# Editing a minibinder against a Bifidobacterium ADP-ribosyltransferase

The target, from a Bifidobacterium NAD(+)–protein-arginine ADP-ribosyltransferase: MGGRGATSSHGKTKTKEKPRQKGHLTGDQIPKNAEETAKYIGSTVQEAKDMFDAVQDFTGSAYSGIRRAQRGEKASDIPELQKKYDSEAKRIEGYIERAPKWGGGVTYRGMSLPASAVKGLKVGGTFDVNLGTASWSTQESTARNFAKSSSGDKPVVFVSQTQSKGTSIKHISRFTKENEVLVSKNAKYTVTNISTKPGSPYTYVYVKES

The starting binder, 66 residues long: MKFTKEELYEIAFKVLFKIYVEARRRGLIDPEGNLNEKVLKAYEKAIYELAKVLEKDPELAEKLAQ

The site on the target combined an acidic patch at Asp53 and Asp57, a small-residue stretch from Gly60 to Ala62, a surface running from Ile78 to Lys84, and a loop bearing Arg174 and Phe175. The binder met it with two helices and the loop between them. All structures and binding changes described here were computed, and none was checked by experiment.

## 1. Tyr9Glu

We began with Tyr9Glu, a large predicted loss. In the binder's first helix, Tyr9 had rested against the target's Glu80 and Leu81. Glutamate formed a salt bridge with the target's Lys84 instead, and the pose shifted. The new charge pair apparently could not replace the ring's packing, and the starting sequence remained the working design.

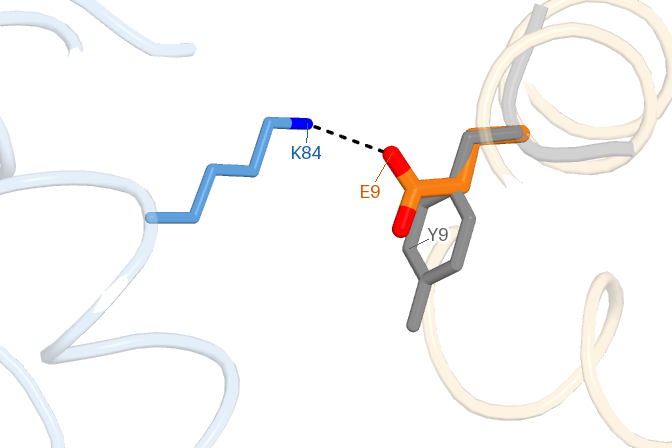
Tyr9Glu near the target's Lys84, with the old binder overlaid on the new pose, the old side chain gray, the new one orange and target residues blue. These views use one predicted model apiece and draw its polar contacts as dashes; the discussion ignores those that don't recur across predictions.

## 2. Glu32Asp/Ile47Phe

Glu32Asp/Ile47Phe was expected to hurt badly and was dropped. The binder's Glu32, in the loop, had only grazed the target's Tyr63, as Ile47 in the second helix had grazed Leu81. The variant could not be placed reliably on the target, and such faint starting contacts do not explain why.

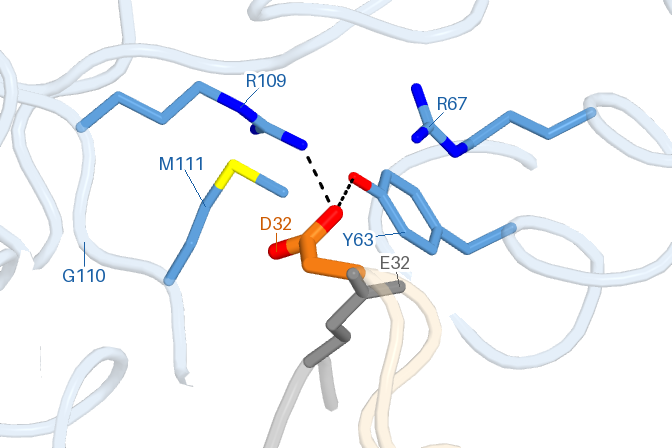
Glu32Asp, shown with the target's Tyr63, Arg67 and Arg109.

## 3. Glu10Tyr/Arg24Gln

Glu10Tyr/Arg24Gln brought a large predicted loss and was discarded. In the first helix, Glu10 had paired with the target's Lys84, while Arg24 had lain against its Phe175 and paired with Glu178. No trustworthy pose emerged. Removing two salt bridges at once may have been too costly, although neither edit could be singled out.

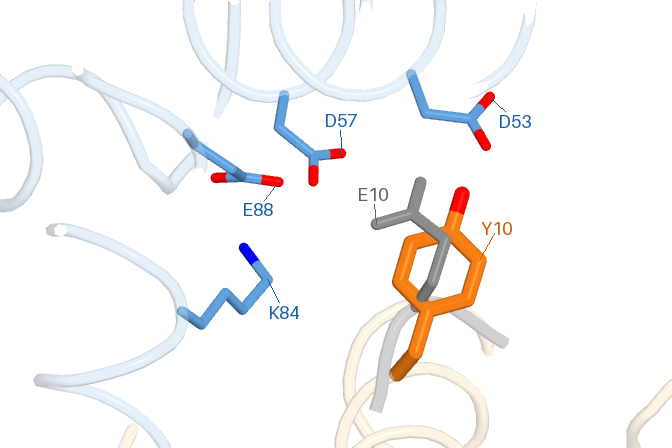
Glu10Tyr amid the target's Asp53, Asp57, Lys84 and Glu88.

## 4. Arg24Met/Pro31Glu

For Arg24Met/Pro31Glu, the predicted loss was large, and the working design stayed. Methionine held no lasting contact where arginine had engaged the target's Phe175 and Glu178. In the binder's loop, Pro31 had leaned on the target's Ser112, whereas glutamate only brushed Ser112 and Asp153. Both variants lacking Arg24 fared poorly, suggesting that it mattered, but each carried another edit.

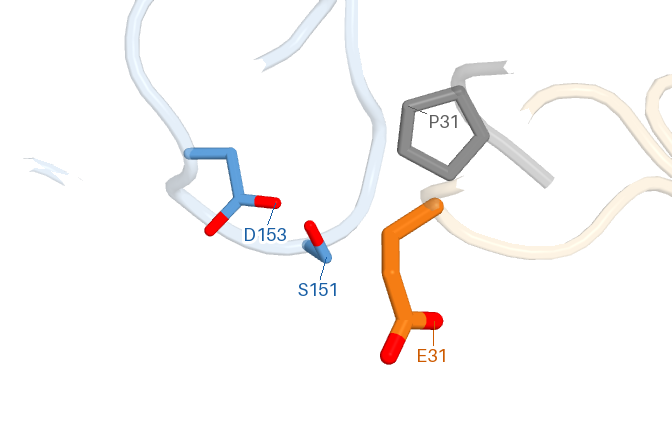
Pro31Glu near the target's Ser151 and Asp153, with the old binder overlaid on the new pose.

## 5. Phe17Asp

Phe17Asp was expected to help greatly, and it became the working design. Midway along the first helix, phenylalanine had sat against the target's Arg174 and Phe175. Aspartate made a salt bridge with Arg174 and hydrogen bonds to Ser61, including its backbone. These polar partners probably suited a short carboxylate better than a ring, even with the target's Asp57 nearby. Other contacts rearranged too, with the binder's Lys5 now pairing with the target's Glu80.

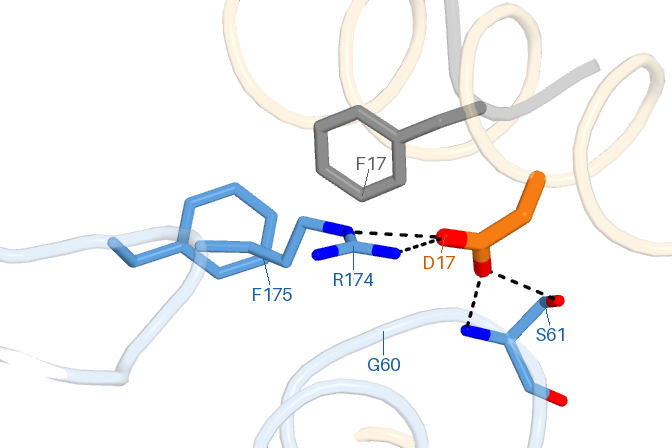
Phe17Asp among the target's Gly60, Ser61, Arg174 and Phe175.

## 6. Asp30Glu/Asn34Pro

Asp30Glu/Asn34Pro gave a predicted gain, and both edits joined the working design. The loop's Asp30 had just reached the target's Ser149; the longer glutamate hydrogen-bonded to Ser150. Asn34, at the start of the second helix, had no stable contact by then, and proline merely skimmed the target's Ser151.

Nearby, the binder's Asn36 and Glu37 gained hydrogen bonds to the target's Tyr63 and Ser64, respectively. Extra reach, a stiffer helix start, or both could have been responsible.

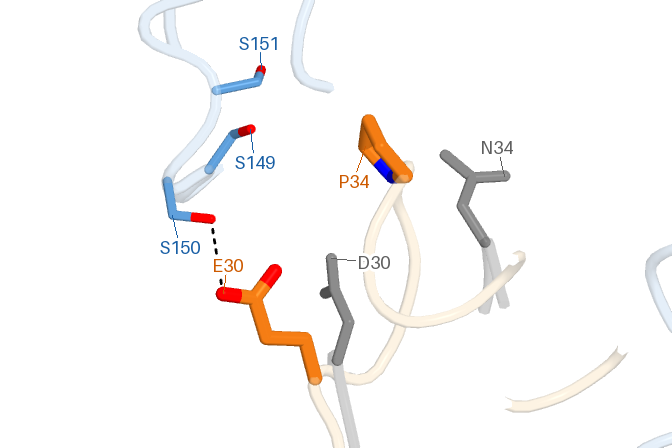
Asp30Glu/Asn34Pro beside the target's Ser149, Ser150 and Ser151.

## 7. Lys14Arg

Lys14Arg made essentially no predicted difference and was not kept. From the first helix, lysine had bridged the target's Asp53 and Asp57. Arginine retained only the Asp57 bridge and approached the target's like-charged Arg174. Either positive side chain seemed adequate at this acidic patch.

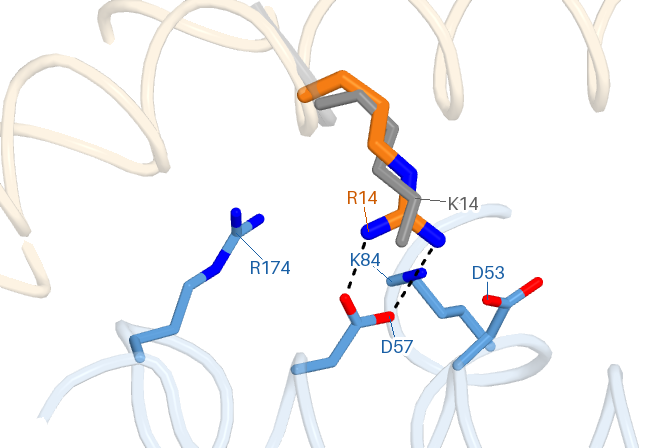
Lys14Arg with the target's Asp53, Asp57, Lys84 and Arg174.

## 8. Lys14Phe/Asp17Ala

Lys14Phe/Asp17Ala was expected to hurt, so we kept the working design. Phenylalanine traded both of lysine's salt bridges for contact with the target's Met1. Alanine gave up aspartate's bonds to the target's Ser61 and Arg174, leaving only a faint touch on Ser61. The lost polar contacts were a plausible cause, though the cost could not be divided between the edits.

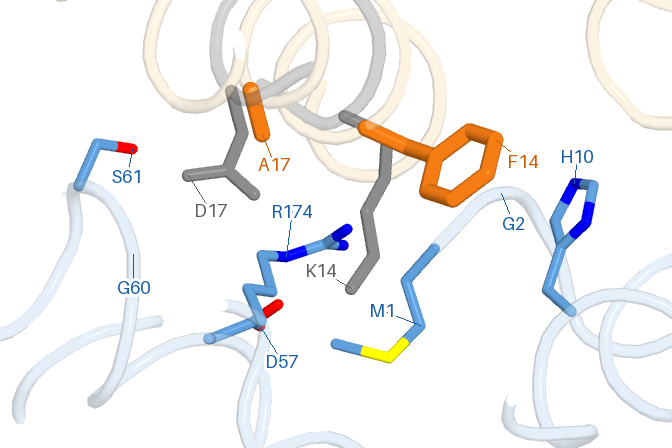
Lys14Phe/Asp17Ala with the target's Met1, Asp57, Ser61 and Arg174.

## 9. Glu10Gln/Phe13Leu

A large predicted loss came with Glu10Gln/Phe13Leu, which was set aside. Glutamine removed Glu10's charge from the target's acidic neighborhood and hydrogen-bonded to Asp57 and Lys84, but surrendered the Lys84 salt bridge. One turn along the helix, Phe13 had spanned the target's Asp57, Ala62 and Lys84; leucine reached only Asp57. Several other salt bridges vanished too. Relieving repulsion apparently did not offset the lost packing and charge pairs.

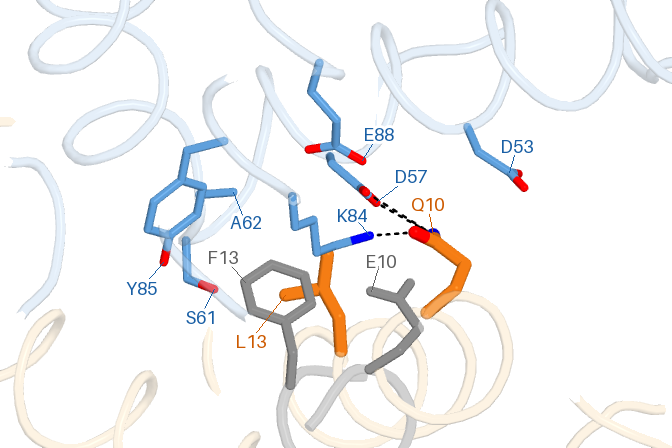
Glu10Gln/Phe13Leu with the target's Asp53, Asp57, Ala62 and Lys84.

## 10. Arg25Ala/Pro34Tyr

With Arg25Ala/Pro34Tyr came a predicted loss, and neither edit was retained. Late in the first helix, Arg25 had contacted the target's Phe175 and hydrogen-bonded to the Arg174 backbone; alanine did neither. Tyrosine swapped proline's light touch on the target's Ser151 for equally light ones on Tyr63 and Ser64. The pose shifted, and the binder's Glu30 and Asn36 lost their hydrogen bonds. Either edit might have unsettled this region.

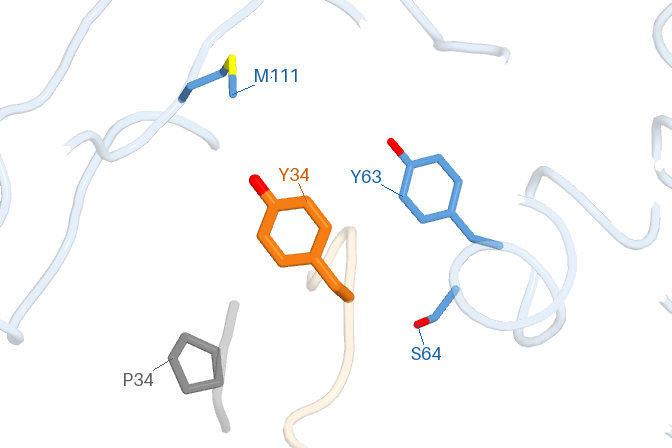
Pro34Tyr near the target's Tyr63, Ser64 and Met111, with the old binder overlaid on the new pose.

## 11. Glu6Thr

Glu6Thr was expected neither to help nor to hurt, and glutamate stayed. Early in the first helix, it had formed a salt bridge with the target's Lys83, while threonine made no persistent contact. That peripheral bridge seemed to contribute little.

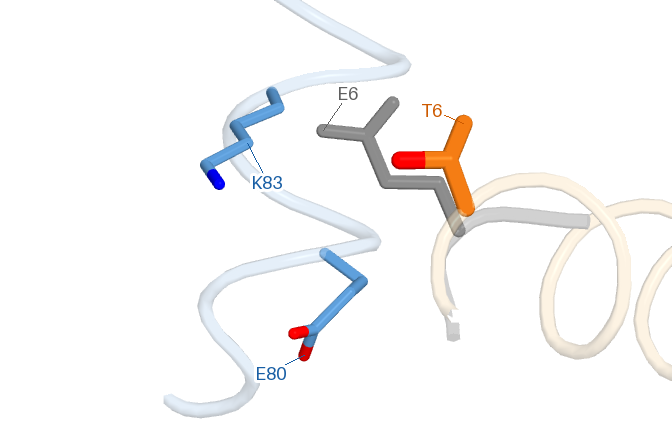
Glu6Thr near the target's Glu80 and Lys83.

## 12. Arg25Asp/Lys41Asn

The prediction for Arg25Asp/Lys41Asn was about level, leaving the working design unchanged. Aspartate lost the hydrogen bond to the target's Arg174 backbone but still touched Phe175. In the second helix, asparagine gave up Lys41's marginal contact with the target's Asp77. A positive charge at binder position 25 thus appeared dispensable, so its removal probably did not explain variant 10.

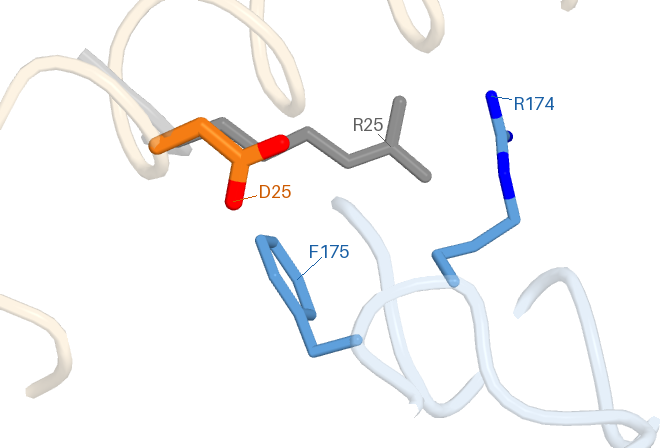
Arg25Asp beside the target's Arg174 and Phe175.

## 13. Phe13Tyr

Phe13Tyr produced no clear predicted gain or loss and was not adopted. Tyrosine covered the same target residues as phenylalanine: Asp57, Ala62 and Lys84. Together with the leucine variant, this suggested that the broad ring was useful and the hydroxyl incidental.

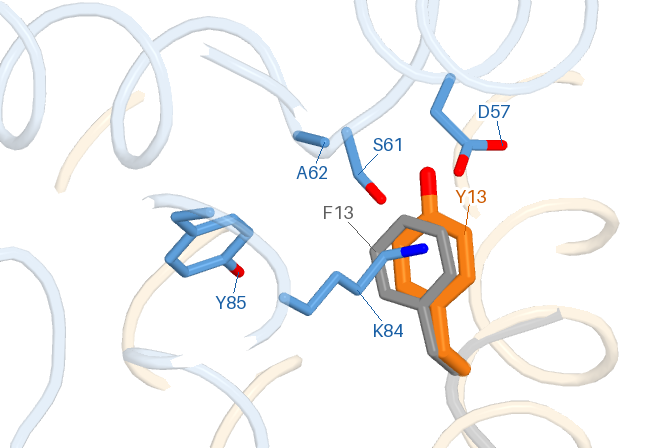
Phe13Tyr against the target's Asp57, Ala62 and Lys84.

## 14. Tyr20Pro

Tyr20Pro was expected to hurt severely and went no further. Tyrosine had lain over the target's Gly60 and Ser61, where small residues let a ring approach the backbone. Proline lost that contact, and the binder's Glu30 lost its bond to the target's Ser150. Proline may also have distorted the first helix, since it cannot donate a backbone hydrogen bond.

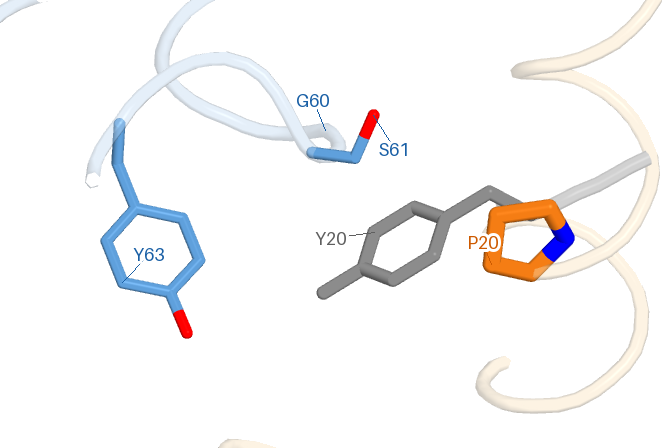
Tyr20Pro near the target's Gly60, Ser61 and Tyr63.

## 15. Arg25Lys

Arg25Lys was predicted to be neutral, and arginine remained. Lysine reproduced both the hydrogen bond to the target's Arg174 backbone and the contact with Phe175, consistent with a tolerant position.

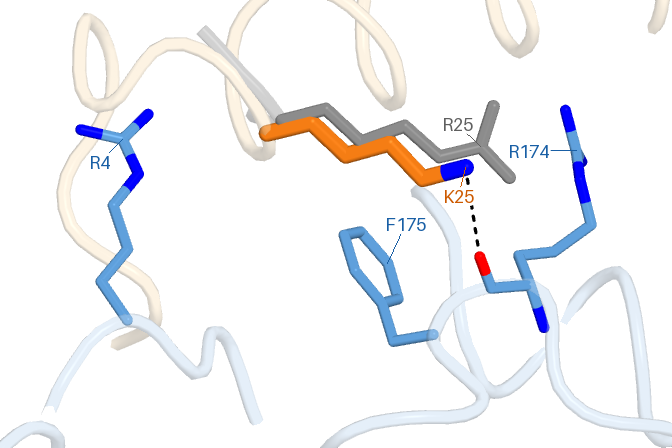
Arg25Lys with the target's Arg4, Arg174 and Phe175.

## What the predictions favored

The best design was variant 6, carrying Phe17Asp/Asp30Glu/Asn34Pro, with a confidently modelled interface and a large predicted gain over the start.

Its sequence: MKFTKEELYEIAFKVLDKIYVEARRRGLIEPEGPLNEKVLKAYEKAIYELAKVLEKDPELAEKLAQ

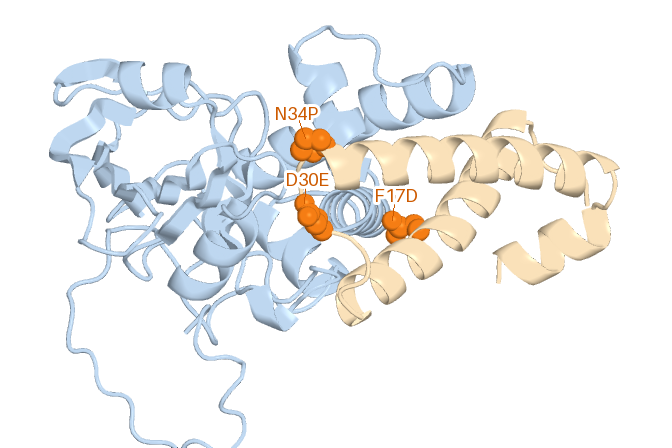
The final complex, with the target pale blue, the binder pale orange and the side chains that differ from the start as orange spheres.

Most clearly, the predictions favored a short acidic side chain at binder position 17, bonding to the target's Ser61 and Arg174. Around it they favored rings: Tyr9 against the target's Ile78 and Glu80, Phe or Tyr at 13 across Asp57, Ala62 and Lys84, and Tyr20 over Gly60 and Ser61.

With less certainty, because the evidence came from paired edits, they favored Glu10 facing the target's Lys84, Lys or Arg at 14 facing Asp57, and Arg24 facing Phe175 and Glu178. The binder's Glu30 and Pro34 were favored together, while positions 6, 25 and 41 tolerated change.

The predictions argued against trading a well-seated ring for a smaller side chain at 9 or 20, placing proline within the first helix, or stripping charges from its central salt bridges.